# Antibody Fv variants against an Enterococcus post-transcriptional regulator

The target was a post-transcriptional regulator from Enterococcus, possibly a single domain of it.

Target sequence: MKWWEKWYFGKSLRQKLSEFHGAGYEHVTIAELWEYCQWLWSKKKVQKKSEQRQLLQQVTPYDFFDYQQIQIRTHQESLQEMEDFSDLF

Starting Fv, with heavy (HC) and light (LC) chains each numbered sequentially: VH: QITLKESGPTLVKPTQTLTLTCTVSGFSLTDEGVNWIRQPPGKALEWLGVIFGNGDTEYNAAFMSRLTITKDNSKNQVVLTMNNMDPVDTATYYCAREFEFTWAYTFDYWGQGTLVTVSS VL: DIQMTQSPSSLSASVGDRVTITCKASQDIYYFLAWYQQKPGKAPKLLIYDAKTRFTGVPDRFSGSGYGTDFTFTISSLQPEDIATYFCQQANDYPLTFGQGTKLEIK

Folding the sequences together gives this model.
Amino acid sequence: MKWWEKWYFGKSLRQKLSEFHGAGYEHVTIAELWEYCQWLWSKKKVQKKSEQRQLLQQVTPYDFFDYQQIQIRTHQESLQEMEDFSDLF
Amino acid sequence: QITLKESGPTLVKPTQTLTLTCTVSGFSLTDEGVNWIRQPPGKALEWLGVIFGNGDTEYNAAFMSRLTITKDNSKNQVVLTMNNMDPVDTATYYCAREFEFTWAYTFDYWGQGTLVTVSS
Amino acid sequence: DIQMTQSPSSLSASVGDRVTITCKASQDIYYFLAWYQQKPGKAPKLLIYDAKTRFTGVPDRFSGSGYGTDFTFTISSLQPEDIATYFCQQANDYPLTFGQGTKLEIK
């Protein structure tokens, strides 16, 4: 990630993480939310940063885990992509 | 490979202005933020502020009235300026790089530090 | 500002002992907590970030846990070279703040 992404989206991602935590999903990380958001913004063709942040605020656990199921199936043929989580650490 | 090094005066008189330079190597100042942190003798570390890749800054409110952080990307230098020094400002001063592989504000590389003594 | 309360202030233990240090944040910092090792006259070294992830090259005996406000740092089997001061840092929001440190000595 780039430094300005942490600066611009960091607070919104932390707020969303708190919502996931409050719903019992403490295992979810900002990196996973960030990956989902980038996929979502690309899918909806949203380029404006303020609109991207608004869309992030609407993310739900249901839609996030639905995306996660799709990603698991897509990655089953290559275990190398399981390293996506290393970018956070 | 990645290094940071603080340089500047080790003795400053009360009311004088402290200027410290952090010289970096192994990364670009346009890519990563550099922070200033100090440690008074026998006390906890205190975060002073950060200068980001684009030149924007964030300062600790406790110091912001007398603190300025600037940089020169081409010289790989970050400069701390602190006005109106007082004996309570005696501390070891560090510059540190923000760790890029986390969403948190964590520091992976630190300079060796420089002790600044403020006394008459 | 987020206050970090670290305990104990000092600790004496034998080689091979399990050592535990705690940090408490004054408000929710999720998992954005780091642990550092600082030896006398040296700069801090990052050991643990994001509450539980070891930094590159950090031995397995160092670990962290916690979420929200209560965090724990553990050395599973103390070694002679682990004599240092250890401190936590909340890495969630400015101003970034640090625990006062725990001085670890070998008996």

All structures and outcomes here were computed by a predictive model, and none was confirmed by experiment.

## 1. HC threonine 102 to methionine

Changing HC threonine 102 to methionine was predicted to weaken binding relative to the starting design, the first baseline. HC Thr102, in CDR-H3, had made a backbone hydrogen bond to target Lys6, whereas the variant could not be docked reliably. Methionine offers the same backbone atoms, so the short, branched threonine may have mattered for the loop's shape.

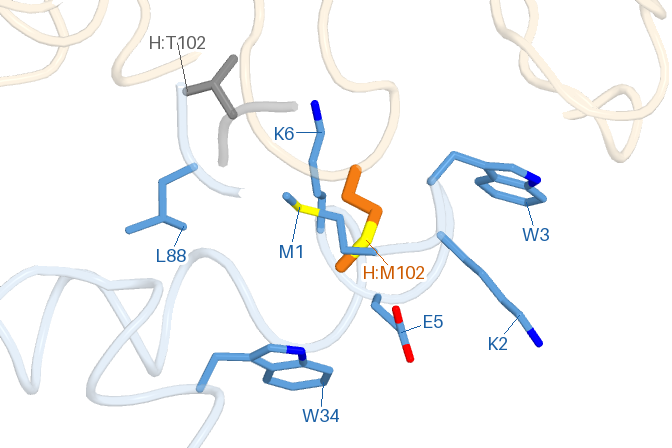
HC threonine 102 (gray) to methionine (orange), overlaid on the baseline pose, with target residues including Glu5 and Lys6 in blue. The close-ups each come from a single predicted structure, whose polar contacts are dashed; the text counts only contacts that most of the models share.

## 2. HC threonine 102 to tyrosine

The substitution of HC threonine 102 to tyrosine underperformed in silico and was dropped. No dependable pose emerged, leaving the fate of the bond to target Lys6 unknown. With both a flexible chain and an aromatic ring disfavored, this turn of the loop seemed to prefer a small residue.

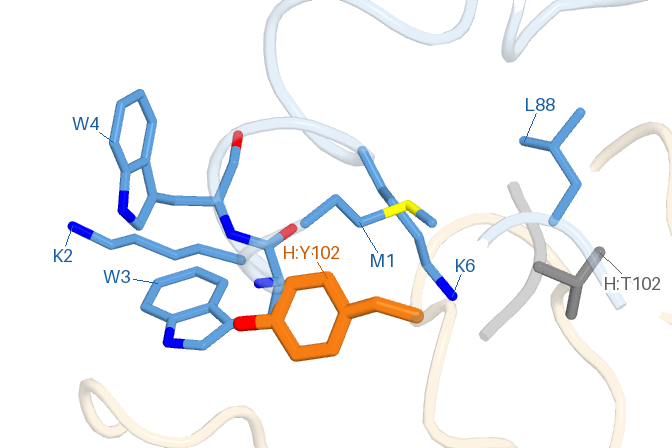
HC threonine 102 to tyrosine, overlaid on the baseline pose near target Met1, Trp3 and Lys6.

## 3. HC glycine 53 to arginine and asparagine 54 to serine

Together, HC glycine 53 to arginine and HC asparagine 54 to serine were expected to hurt, so the baseline stayed. In CDR-H2, HC Gly53 had grazed target Trp3 and HC Asn54 had rested against it. The variant's placement was uncertain. Arginine may have crowded the loop, or serine may have covered less of the tryptophan, but the two effects were not separated.

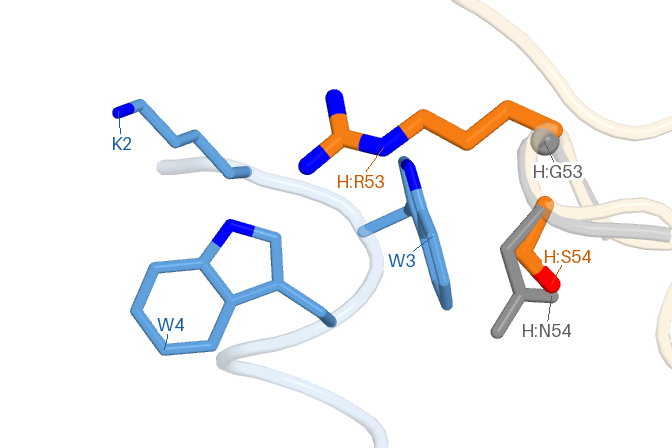
HC glycine 53 to arginine and asparagine 54 to serine, overlaid on the baseline pose beside target Lys2, Trp3 and Trp4.

## 4. HC phenylalanine 101 to leucine and LC tyrosine 30 to isoleucine

Pairing HC phenylalanine 101 to leucine with LC tyrosine 30 to isoleucine was predicted to boost binding, and both entered the baseline. HC residue 101 only brushed target Met1, before and after. In CDR-L1, LC Tyr30 had lain against target Arg14, Leu17 and Ser18, and the smaller isoleucine kept the latter two.

Target Arg14 also gained a hydrogen bond from HC Tyr105 and lost one from LC Asn92, whose backbone bond remained. A compact aliphatic group plausibly suited target Leu17, although neither substitution could be credited alone.

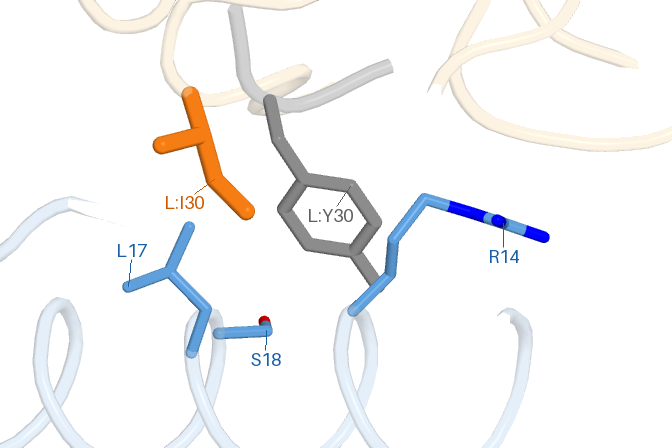
LC tyrosine 30 to isoleucine, with target Arg14, Leu17 and Ser18.

## 5. HC glutamate 98 to arginine and tyrosine 105 to tryptophan

A variant combining HC glutamate 98 to arginine with HC tyrosine 105 to tryptophan underperformed severely in silico and was discarded. HC Glu98 had formed a salt bridge with target Lys6, while HC Tyr105 had contacted that lysine and hydrogen-bonded to target Arg14. No convincing pose was found. Putting a positive charge opposite the lysine was a likely cause, though the bulkier ring could also have contributed.

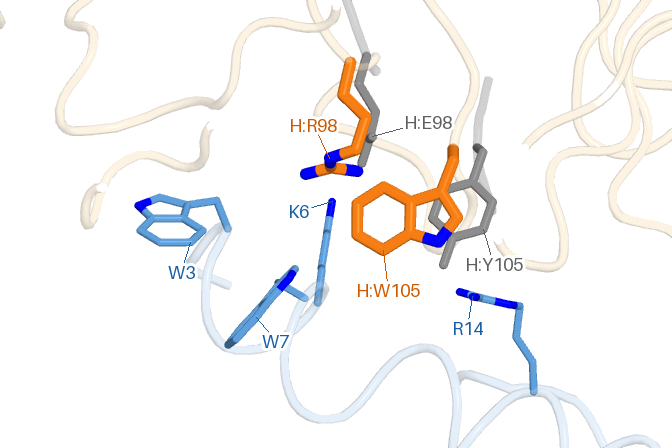
HC glutamate 98 to arginine and tyrosine 105 to tryptophan, with target Trp3, Lys6, Trp7 and Arg14.

## 6. LC tyrosine 31 to tryptophan

Switching LC tyrosine 31 to tryptophan was predicted to diminish binding sharply, and tyrosine was retained. In CDR-L1, it had leaned on target Leu17 and hydrogen-bonded to the backbone of target Ile30. Tryptophan lacks the hydroxyl and has a wider, rigid ring that may not have fitted, but the modelled complex was too uncertain to show this.

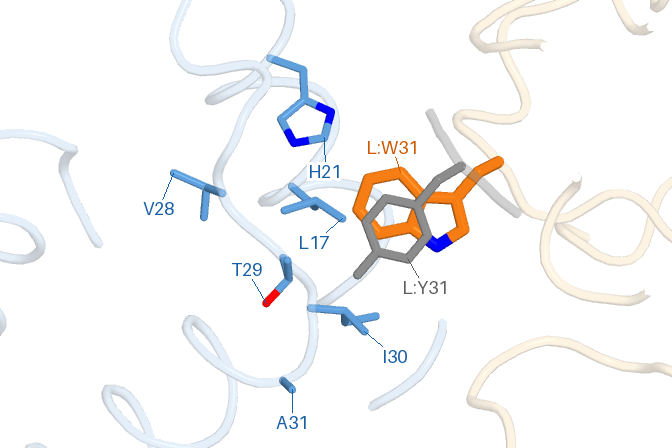
LC tyrosine 31 to tryptophan, with target residues including Leu17, His21 and Ile30.

## 7. HC tyrosine 105 to leucine

The variant taking HC tyrosine 105 to leucine outperformed the baseline in silico and replaced it. Leucine stayed against target Arg14 but gave up the tyrosine's hydrogen bond to it, along with the contact with target Lys6. Elsewhere, LC Asp93 gained a salt bridge to target Lys11. A smaller nonpolar residue at this CDR-H3 position may have let the neighboring loops settle more comfortably against the target helix.

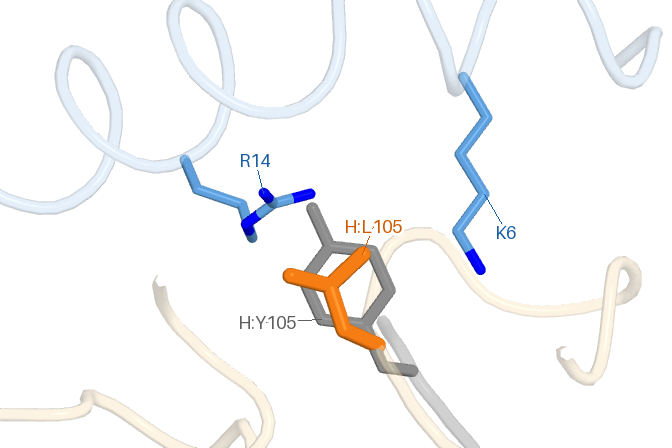
HC tyrosine 105 to leucine, with target Lys6 and Arg14.

## 8. HC tryptophan 103 to phenylalanine and LC asparagine 92 to glutamine

HC tryptophan 103 to phenylalanine, combined with LC asparagine 92 to glutamine, was expected to hurt greatly, and neither was kept. HC Trp103 had nestled among target Met1, Glu5, Lys6, Gly10, Leu13, Ile30 and Trp34. Both it and LC Asn92, in CDR-L3, had made backbone hydrogen bonds to target Arg14. The variant had no trustworthy pose. Shrinking so well surrounded a ring was a plausible cause, but this pair did not isolate it.

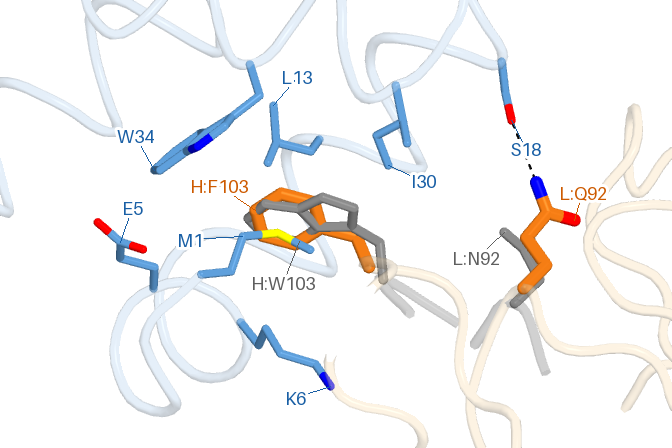
HC tryptophan 103 to phenylalanine and LC asparagine 92 to glutamine, with target residues including Leu13, Ser18 and Trp34.

## 9. HC asparagine 54 to aspartate and LC asparagine 92 to glutamate

Changing HC asparagine 54 to aspartate and LC asparagine 92 to glutamate was predicted to weaken binding, so both asparagines stayed. HC Asp54 lost the contact with target Trp3 and found no lasting partner, while LC Glu92 preserved the backbone bond to target Arg14. A carboxylate is costly to shield from water against an aromatic ring, which may explain the result, although a penalty from the glutamate was not excluded.

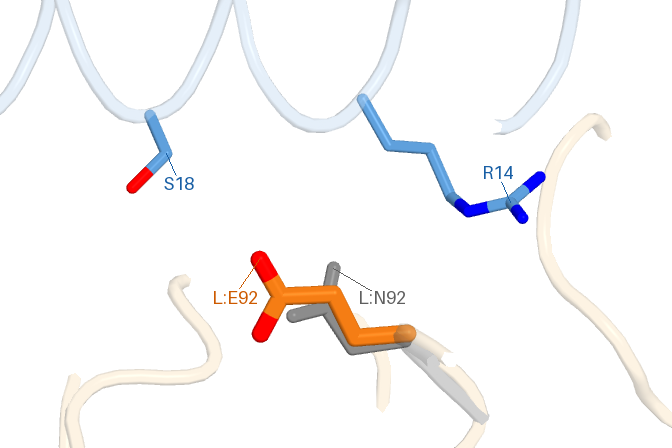
LC asparagine 92 to glutamate, with target Arg14 and Ser18.

## 10. HC glutamate 100 to leucine

The substitution of HC glutamate 100 to leucine was predicted to strengthen binding and was carried forward. Both side chains lay against target Trp3, and in the variant HC Thr30 added a backbone hydrogen bond to the same residue. Leucine probably gave the indole ring a better hydrophobic partner in CDR-H3 while removing the cost of partly burying a charge.

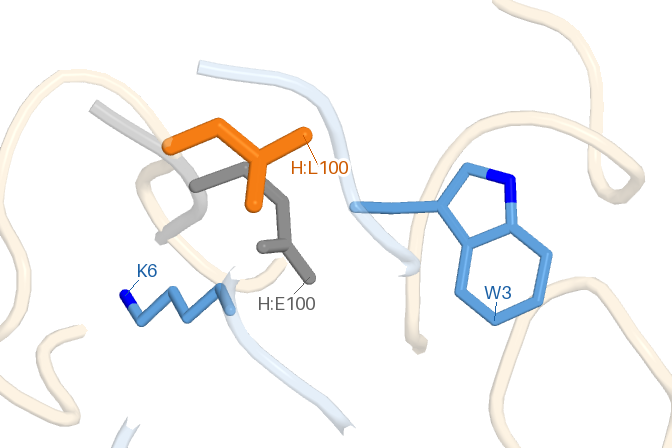
HC glutamate 100 to leucine, with target Trp3 and Lys6.

## 11. HC tryptophan 103 to phenylalanine

On its own, HC tryptophan 103 to phenylalanine underperformed in silico by a wide margin and was rejected. Phenylalanine kept the backbone bond to target Arg14 and all of the tryptophan's neighbors except target Glu5. That small difference hardly explained so large a drop. Presumably the smaller ring reached the walls of the pocket without filling it.

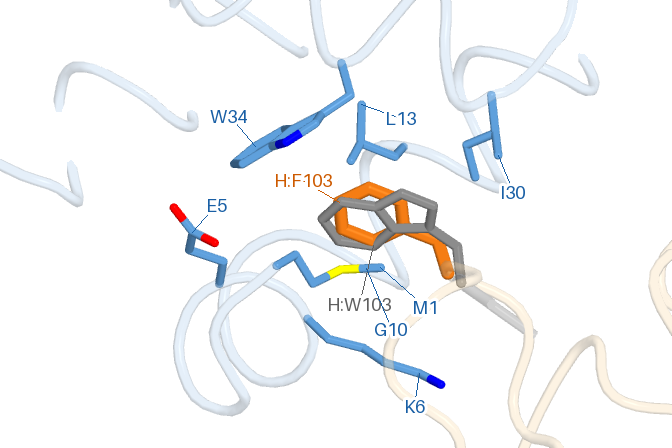
HC tryptophan 103 to phenylalanine, with target residues including Glu5, Leu13, Ile30 and Trp34.

## 12. LC tyrosine 31 to arginine

Changing LC tyrosine 31 to arginine left predicted binding about the same, and the baseline stood. The tyrosine had touched target Leu17 and His21 and bonded to the backbone of target Ile30, yet arginine made no persistent contact. Those interactions therefore appeared dispensable. The earlier tryptophan penalty more likely came from rigid bulk, since a flexible arginine can turn toward solvent.

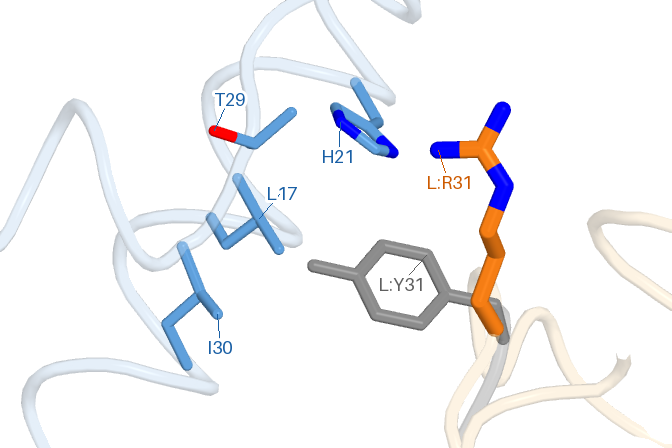
LC tyrosine 31 to arginine, with target Leu17, His21, Thr29 and Ile30.

## 13. HC threonine 30 to methionine

HC threonine 30 to methionine was expected neither to help nor to hurt, and was not adopted. This CDR-H1 position kept its backbone hydrogen bond to target Trp3. Because the contact ran through the main chain, the identity of the side chain probably mattered little here.

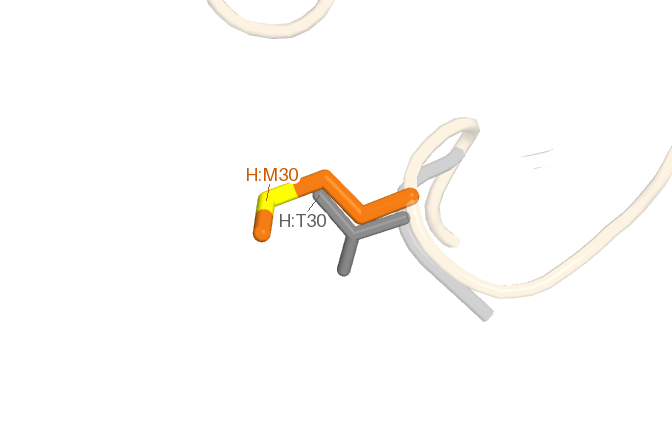
HC threonine 30 to methionine, with no target residue near enough to be drawn.

## 14. LC aspartate 93 to glutamate

A variant with LC aspartate 93 to glutamate roughly matched the baseline in silico, so aspartate remained. Despite its earlier salt bridge, LC Asp93 only skimmed target Lys11 in this baseline, and glutamate held no stable contact. The charge pair seemed too peripheral for extra reach to matter.

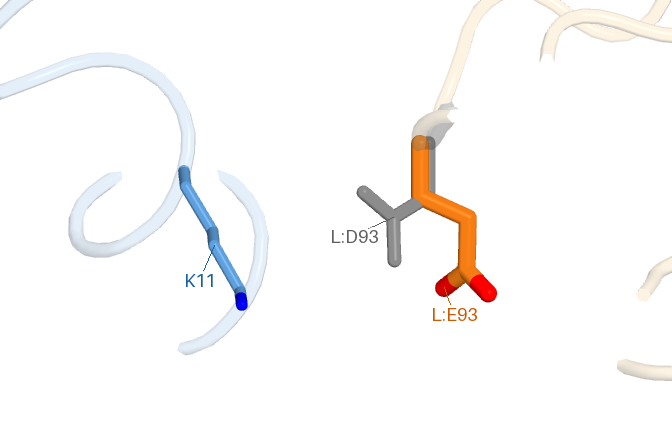
LC aspartate 93 to glutamate, with target Lys11.

## 15. HC threonine 102 to tyrosine and LC phenylalanine 32 to tyrosine

Combining HC threonine 102 to tyrosine with LC phenylalanine 32 to tyrosine was predicted to diminish binding greatly, and the pair was set aside. HC Thr102 had bonded through its backbone to target Lys6, and LC Phe32 had sat against target Arg14, Leu17 and Ile30. The variant could not be placed with confidence. HC Tyr102 had already been unfavorable, and a hydroxyl in the largely nonpolar LC site may have added to the cost, though the differing baselines left that uncertain.

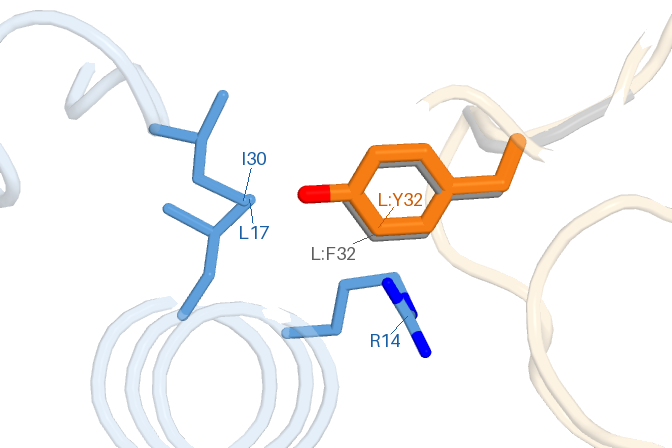
LC phenylalanine 32 to tyrosine, overlaid on the baseline pose with target Arg14, Leu17 and Ile30.

## 16. HC aspartate 31 to alanine and leucine 105 to tyrosine

With HC aspartate 31 to alanine and HC leucine 105 to tyrosine, the design underperformed in silico, and the baseline was kept. HC residue 31 made only glancing contact with target Trp3 either way. HC Tyr105 regained its contact with target Lys6 and its hydrogen bond to target Arg14, while LC Tyr31 lost its bond to the backbone of target Ile30. The result agreed with the preference for leucine in variant 7, although the alanine may have contributed.

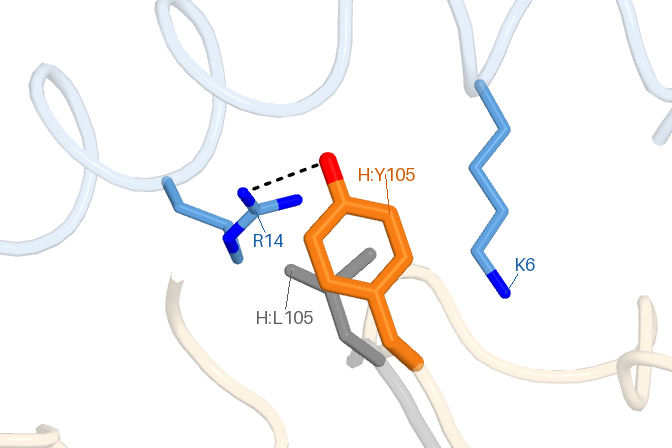
HC leucine 105 to tyrosine, with target Lys6 and Arg14.

## The final design

Variant 10 was the best overall, carrying HC Leu100, Leu101 and Leu105 and LC Ile30. It far outperformed the starting design in silico, and its interface was predicted with moderate confidence.

Final sequence: VH: QITLKESGPTLVKPTQTLTLTCTVSGFSLTDEGVNWIRQPPGKALEWLGVIFGNGDTEYNAAFMSRLTITKDNSKNQVVLTMNNMDPVDTATYYCAREFLLTWALTFDYWGQGTLVTVSS VL: DIQMTQSPSSLSASVGDRVTITCKASQDIIYFLAWYQQKPGKAPKLLIYDAKTRFTGVPDRFSGSGYGTDFTFTISSLQPEDIATYFCQQANDYPLTFGQGTKLEIK

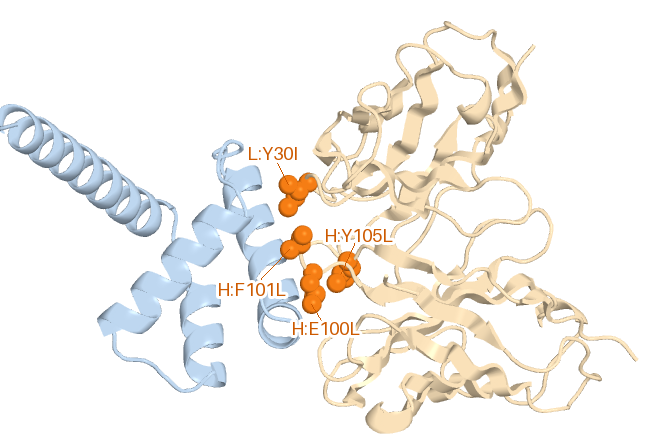
The final complex, with the target in pale blue, the binder in pale orange and side chains that differ from the start as orange spheres.

## What this target wants from a binder

The predictions favored an interface built around CDR-H3. HC Trp103 needed its full ring in the pocket lined by target Leu13, Ile30 and Trp34. Target Lys6 was held by the acidic HC Glu98 and the backbones of HC Phe99, Thr102 and Ala104. Leucine was preferred to glutamate at HC 100, against target Trp3, and to tyrosine at HC 105, against target Arg14.

Around this core, the nonpolar LC Ile30 and Phe32 covered target Leu17, and the neutral HC Asn54 met target Trp3. HC Phe52 and Asp56 contacted target Trp7, and LC Tyr67 contacted target His21 and Glu26, though these binder positions were never varied.

The predictions argued against a smaller ring at HC 103, larger residues at HC 102 and tryptophan at LC 31. Charge reversal at HC 98, an acid at HC 54 and a hydroxyl at LC 32 were also suspect, but only on evidence from paired substitutions.